Client: How does a nanobody grip a site where exposed leucines and a methionine lie among polar loops and charges of both signs? My target is a DUF2116 family Zn-ribbon domain-containing protein from Bacteroidota.

Target: MEKRICLFCNEAINGRSDKKFCSDLCRNAHNNKLNSNENNYVRNLILMLRKNRRILQHVLTTDKITLAKQKLLDLGFNFKYITHTQITRNGHQYNYCFEYGYMLLDSGLVLVVKKQIESEHKS

Starting nanobody: QVQLVESGGGLVQAGDSLRLSCAASGLISYIDGLGWFRQAPGREREFVASIDLGSGITYGTDSVKGRFAISRDNAKNTMYLQMNSLKPEDTAVYYCAAIVDSEDSPVKEYWGQGTQVTVSS

Structure prediction before any mutation:
Amino acid sequence: MEKRICLFCNEAINGRSDKKFCSDLCRNAHNNKLNSNENNYVRNLILMLRKNRRILQHVLTTDKITLAKQKLLDLGFNFKYITHTQITRNGHQYNYCFEYGYMLLDSGLVLVVKKQIESEHKS
Amino acid sequence: QVQLVESGGGLVQAGDSLRLSCAASGLISYIDGLGWFRQAPGREREFVASIDLGSGITYGTDSVKGRFAISRDNAKNTMYLQMNSLKPEDTAVYYCAAIVDSEDSPVKEYWGQGTQVTVSS
Repeated sequence: MEKRICLFCNEAINGRSDKKFCSDLCRNAHNNKLNSNENNYVRNLILMLRKNRRILQHVLTTDKITLAKQKLLDLGFNFKYITHTQITRNGHQYNYCFEYGYMLLDSGLVLVVKKQIESEHKS
Repeated sequence: QVQLVESGGGLVQAGDSLRLSCAASGLISYIDGLGWFRQAPGREREFVASIDLGSGITYGTDSVKGRFAISRDNAKNTMYLQMNSLKPEDTAVYYCAAIVDSEDSPVKEYWGQGTQVTVSS
């Protein structure tokens, strides 16, 4: 005879052999926890991308700026997370966190720029 | 189209100071940033310090923090690296580099030939 345990509260289950939760309350709490974990993953990714965007915005005090890769790392920038890339006509790749982008140069210096946003007044 | 010439290197004792100069010539109006790098024998070239010419913002790597200072003069054709409290570990060939970005051409990095700094223990 197998001992059956509720998937949420770990208490013994009484009743049908196919029962996975001791009550509707535990079943609902388990499902809410699963949905929360998936939403937390997506939210954490978005927060990382927004943090990267704020760092690029913070350093960009002019139309473009040249700075050390290590300065971005010191501010908490994570080079693993970008929204998209854009390759210029000349073959150079810019990495973007929303409207702010950077190009990593061979030396380890970084150019930071802002993309022109033109869609804000469309009717 | 940009030429860079380093000077000011030499042999010094631990604890001494040196000031390196990087003179830029040619199409210098397109320079967006300047940097100092160094390379010890058998090691990879490493970043030392940089200055963004548009904003004047500077940055130095952790190993030289508080000891080295990057600057430029009012003519903006010459960048300096003031090196204080020199250590034997600072022994390297020091290079300056310029980053040129114009909308009509590829981003280019220009390098000088380097100047030797030797710090004896």

Consultant: It has to cover greasy side chains without stranding polar groups away from water. Every structure and outcome here is computed, with nothing measured. Residues are the nanobody's unless marked as the target's, and numbering is sequential rather than by an antibody scheme.

Client: Would swapping the parent sequence for D52S+V107L improve our hit?

Consultant: No, a predicted setback. In CDR2, D52 touches target I65 and hydrogen-bonds to the target's T66 backbone. In CDR3, V107 covers target M103 and L111, its backbone bonding to target H92. The candidate has no reliable pose, and either mutation could be responsible.

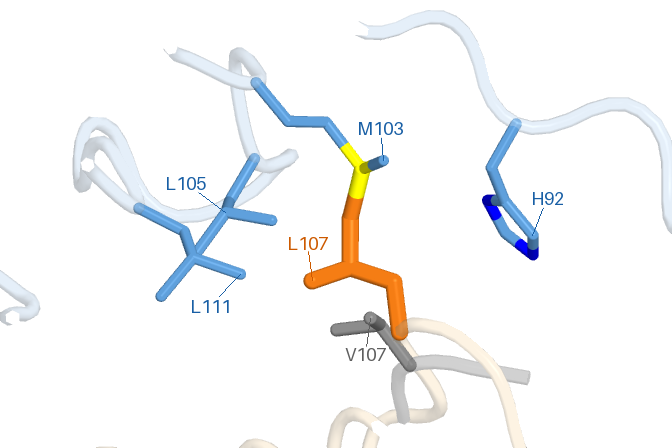
V107L near target H92, M103 and L111, with the old side chain gray, the new orange and target residues blue. Each close-up shows one of several predicted models, with close polar atoms joined by dashes; a bond that most other predictions lack is treated as absent in the text.

Client: How would you categorise D32N+D52N+I57R+S105E?

Consultant: Affinity-reducing, by prediction. It neutralises both D52 and CDR1's D32, which salt-bridges target K64, and adds charges at two marginal contacts. No dependable pose emerges to show which matters.

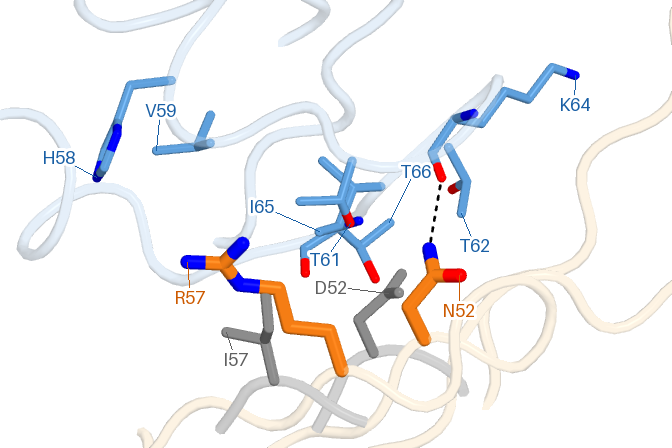
D52N and I57R near target T61, I65 and T66.

Client: Would G54A+S55H be worth keeping?

Consultant: No, predicted binding declines. These small CDR2 residues only graze the target around T62. The pose becomes uncertain, perhaps because the turn cannot accommodate larger side chains.

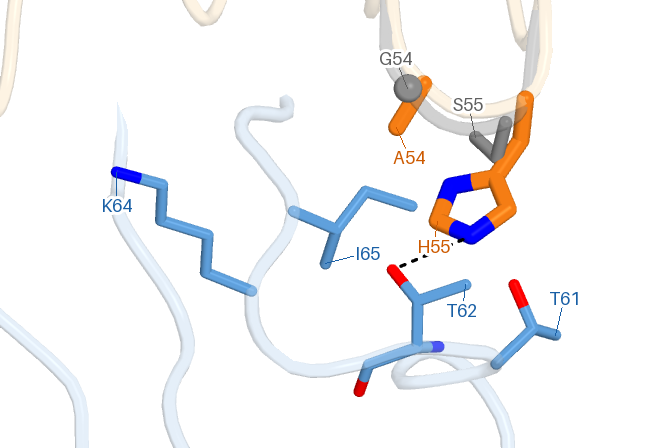
G54A and S55H beside target T61, T62 and I65.

Client: Would moving to I99V+K108R improve our hit?

Consultant: Yes, a predicted improvement, making this the parent sequence. In CDR3, the shorter V99 keeps target L105 and L109 while trading target L111 for T66. E109 also loses its unfavorable closeness to target D106. Position 108 has no lasting contact either way, so valine's fit is the likelier, though unproven, cause.

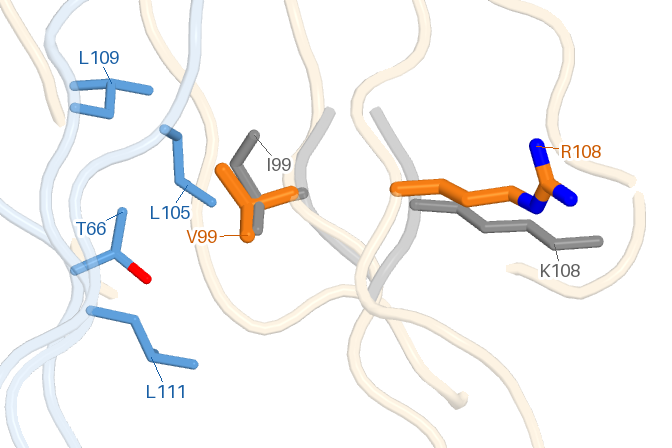
I99V and K108R, with target T66, L105, L109 and L111.

Client: Which category fits S50G+E109G?

Consultant: Strongly affinity-reducing in the model, with no credible pose. S50 only skims the target, but CDR3's E109 hydrogen-bonds to the backbone of target D106 and S107, and to the latter's side chain. Glycine cannot supply that network, which probably explains the loss.

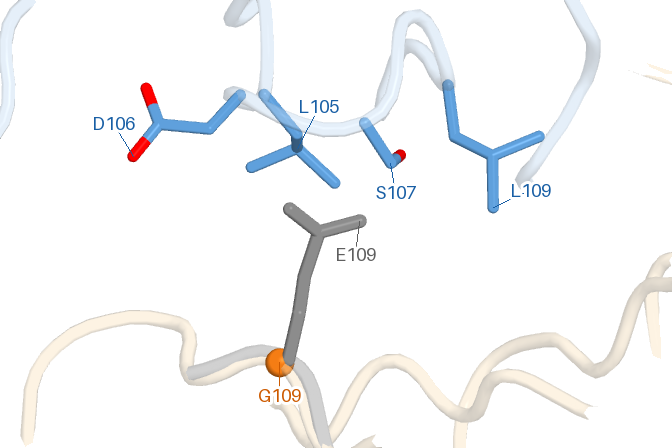
E109G overlaid on the earlier pose, beside target L105, D106 and S107.

Client: Is S50T+I57S worth adopting?

Consultant: Not especially; predicted binding barely changes. In CDR2, threonine's extra methyl brings packing against target L67 and L109, while position 57 exchanges packing on target T61 and I65 for a hydrogen bond to target K71. The effects may cancel, and the parent sequence stays.

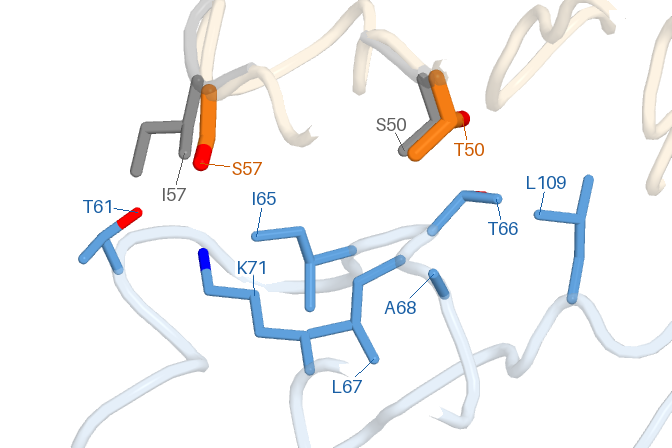
S50T and I57S among target I65, L67, K71 and L109.

Client: Would I28T+D32N improve on the parent sequence?

Consultant: Yes, a computed improvement, and both carry forward. N32 gives up the salt bridge but still rests against target K64, and gains a hydrogen bond to target T66. An amide, able to donate as well as accept, may suit that spot. D101 shifts its packing from target L111 to K64. Position 28 makes no stable contact, though it could contribute indirectly.

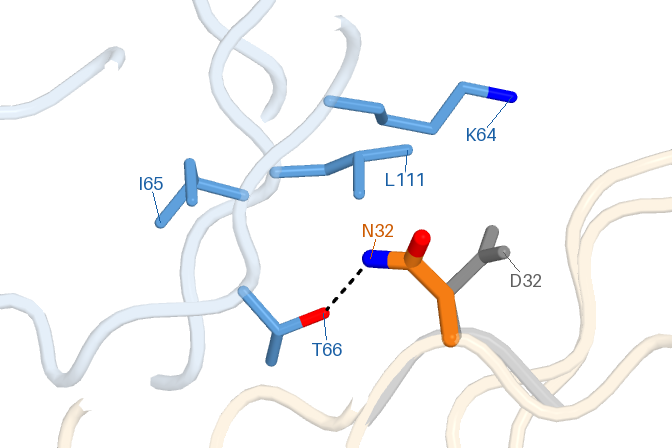
D32N beside target K64 and T66.

Client: How does N32S+Y59K+D101E+E109L classify?

Consultant: As sharply affinity-reducing, by prediction. It disturbs four polar links: N32 to target T66, Y59 to target D74, D101 to target K64, and E109 to the target's S107 loop. No convincing pose remains to apportion blame.

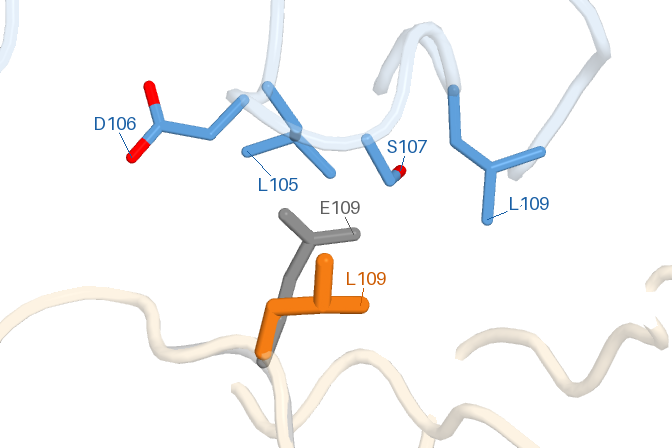
E109L overlaid on the earlier pose, near target L105, D106 and S107.

Client: Would N32K+G33A+D52E+E109D be worth keeping?

Consultant: No, modelled binding declines steeply and the pose is unresolved. Both acids keep their charge but change length, so their backbone hydrogen bonds may depend on reach. K32 might also repel target K64.

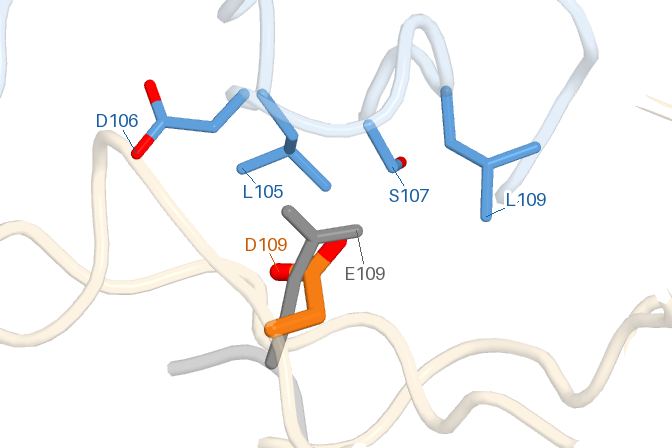
E109D overlaid on the earlier pose, facing target D106 and S107.

Client: Would switching to V107N+E109S help our hit?

Consultant: No, a predicted setback. N107 loses the packing on target M103 and L111 and the backbone bond to target H92, while S109 appears too short to hold the target's S107 loop. New contacts, including R108 against target H92, do not compensate.

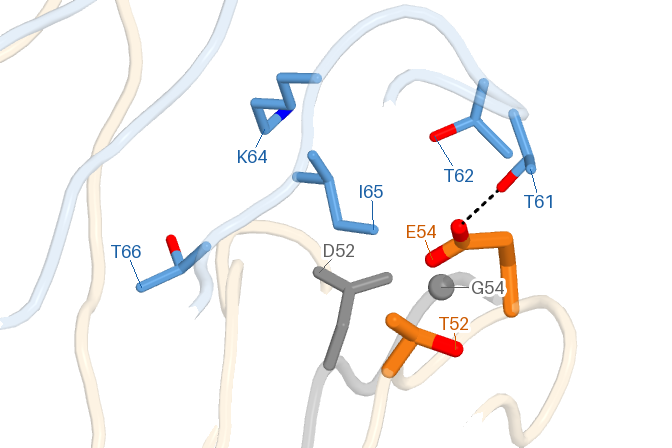
D52T and G54E near target T62, I65 and T66.

Client: That mixes up two candidates. Taking the earlier one first, how would you categorise D52T+G54E+D101G+S105A?

Consultant: Strongly affinity-reducing in the prediction, without a trustworthy pose. It replaces the D52 side chain that meets target T66, removes D101's salt bridge to target K64, and alters glancing contacts with target T62 and N90. No single cause can be isolated.

Client: And the candidate that follows it, V107N+E109S?

Consultant: That is the milder predicted decline just described, so the parent sequence stays. Since both CDR3 positions lose contacts together, neither takes the blame alone.

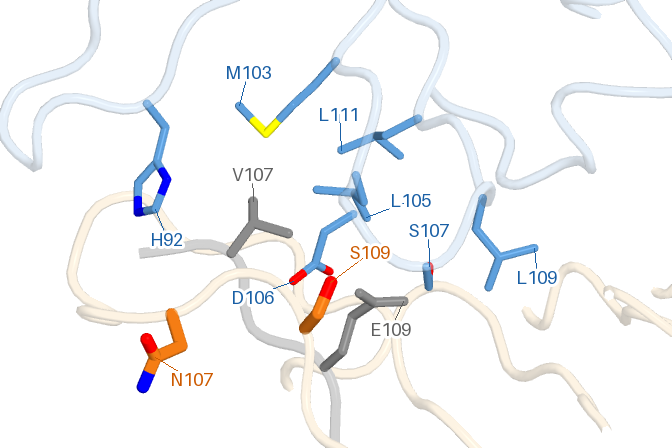
V107N and E109S near target H92, M103, D106 and S107.

Client: Does G33N+S55V merit keeping?

Consultant: No, predicted binding falls greatly. G33 in CDR1 brushes target T66, and S55 skims target T61, T62 and I65. Crowding is plausible, but the candidate has no settled pose to confirm it.

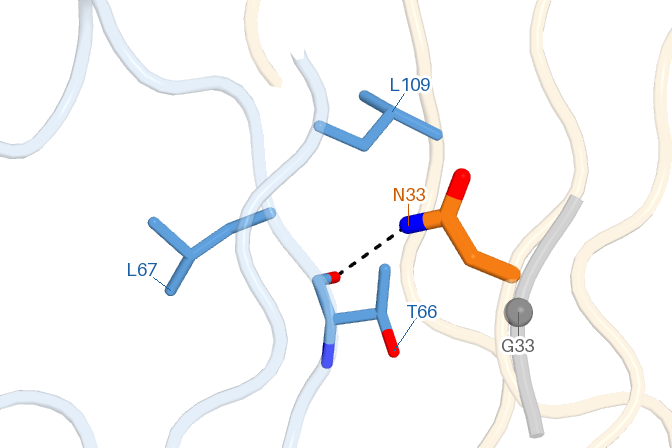
G33N beside target T66, L67 and L109.

Client: Would swapping to I57Q+Y59G+D101N+V107T improve our hit?

Consultant: No, it's a lateral change in the model, and is not carried forward. G59 loses tyrosine's packing on target A68, Q70 and K71 and its bond to target D74. T107 retains only target M103, and Q57 stays peripheral. N101 replaces the salt bridge with hydrogen bonds to target K64 and reaches target L111, possibly offsetting those losses.

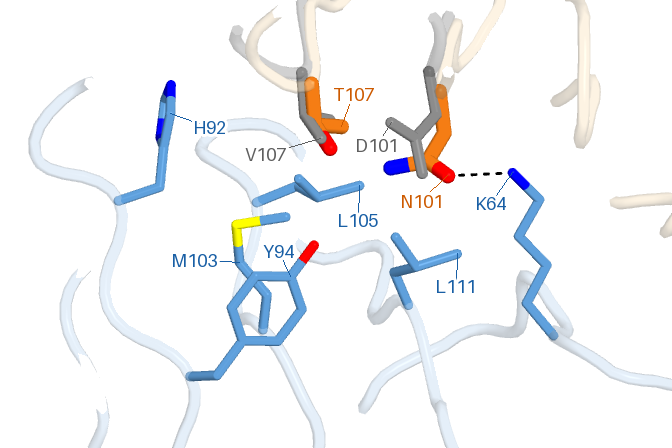
D101N and V107T near target K64, H92, M103 and L111.

Client: Which category fits V99Y+V107L?

Consultant: Severely affinity-reducing, as computed. V99 lies against target T66 and L105, and V107 against target M103 and L111. No reliable pose survives, suggesting that larger side chains overfill this patch.

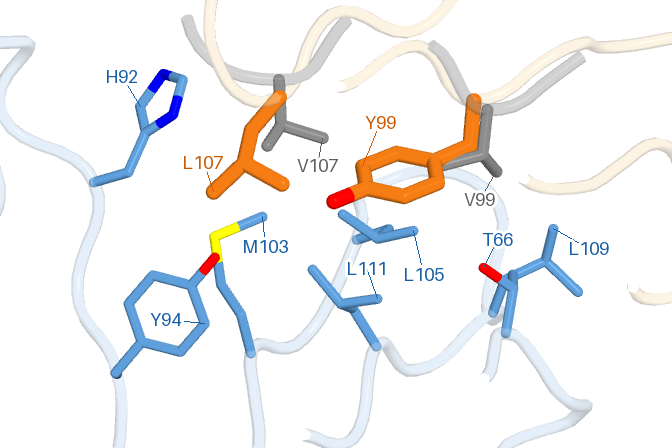
V99Y and V107L among target T66, M103, L105 and L111.

Client: Would G33A+D101L+D104G+S105E be worth adopting?

Consultant: Yes, predicted binding improves, and this becomes the parent sequence. A33 sets its methyl against target T66. L101 drops the salt bridge but lies against target K64 and L111, while G104 and E105 only graze target N90. Added nonpolar contact may outweigh N32 leaving target K64 and E109 nearing target D106 again, though no mutation earns sole credit.

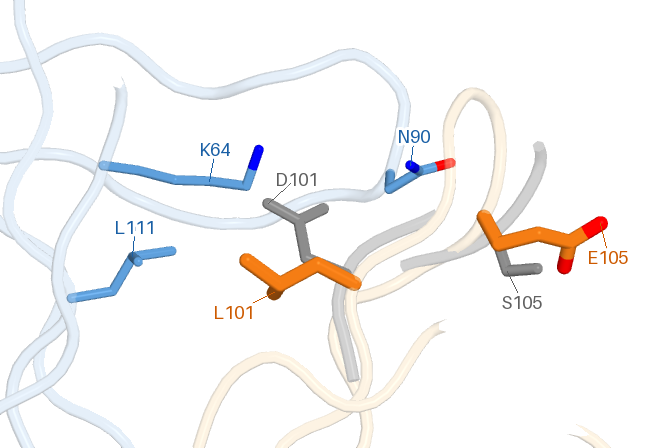
D101L and S105E with target K64, N90 and L111.

Client: Would N32S+S55F+Y59R+P106H improve on that?

Consultant: No, a large predicted setback. It alters N32's bond to target T66, Y59's seat by the target helix and P106's contact with target N90, and enlarges position 55. With the pose uncertain, the contacts cannot identify the cause.

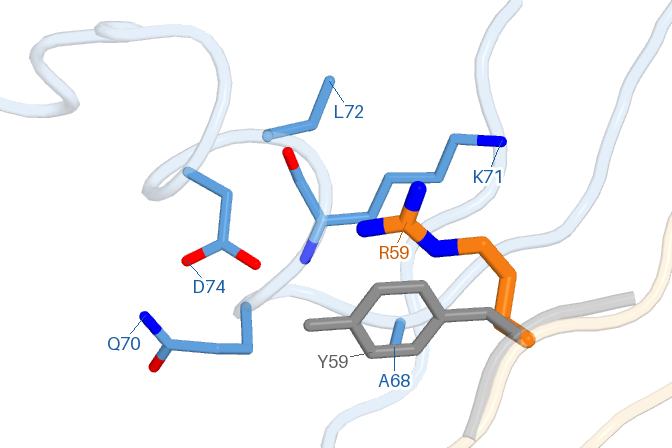
Y59R overlaid on the earlier pose, beside target Q70, K71 and D74.

Client: Which design comes out best overall?

Consultant: The one carrying I28T+D32N+G33A+I99V+D101L+D104G+S105E+K108R. It is predicted to bind far better than the start, with moderate confidence in its interface.

Final nanobody: QVQLVESGGGLVQAGDSLRLSCAASGLTSYINALGWFRQAPGREREFVASIDLGSGITYGTDSVKGRFAISRDNAKNTMYLQMNSLKPEDTAVYYCAAVVLSEGEPVREYWGQGTQVTVSS

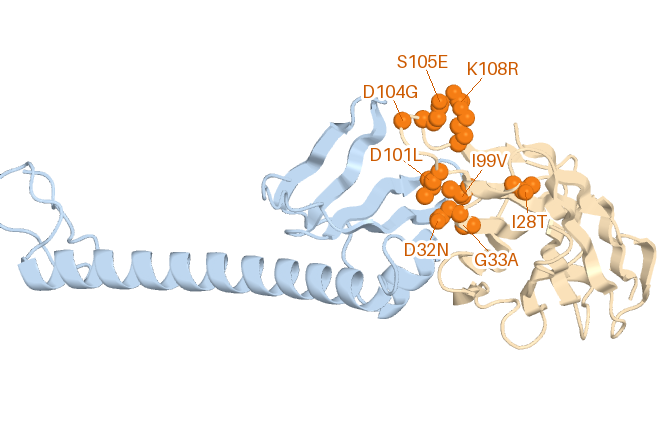
The final complex, with the target pale blue, the nanobody pale orange and mutated side chains as orange spheres.

Client: So what does this target want from a binder?

Consultant: The predictions favor nonpolar cover between precise polar anchors. Compact V99 and V107, together with L101, cover target L105, M103 and L111, while framework aromatics F37, F47 and W111 lie around target S107 and L109. N32 and A33 offer target T66 an amide and a methyl. D52 and E109 hydrogen-bond to the target backbone, and every candidate replacing either fares worse, although always alongside other mutations. Salt bridges to target K64 appear dispensable.

With the same caution about combined mutations, the predictions favor keeping G54 and S55 small, avoiding positive charge in place of Y59 near target K71, and avoiding extra bulk at positions 99 and 107.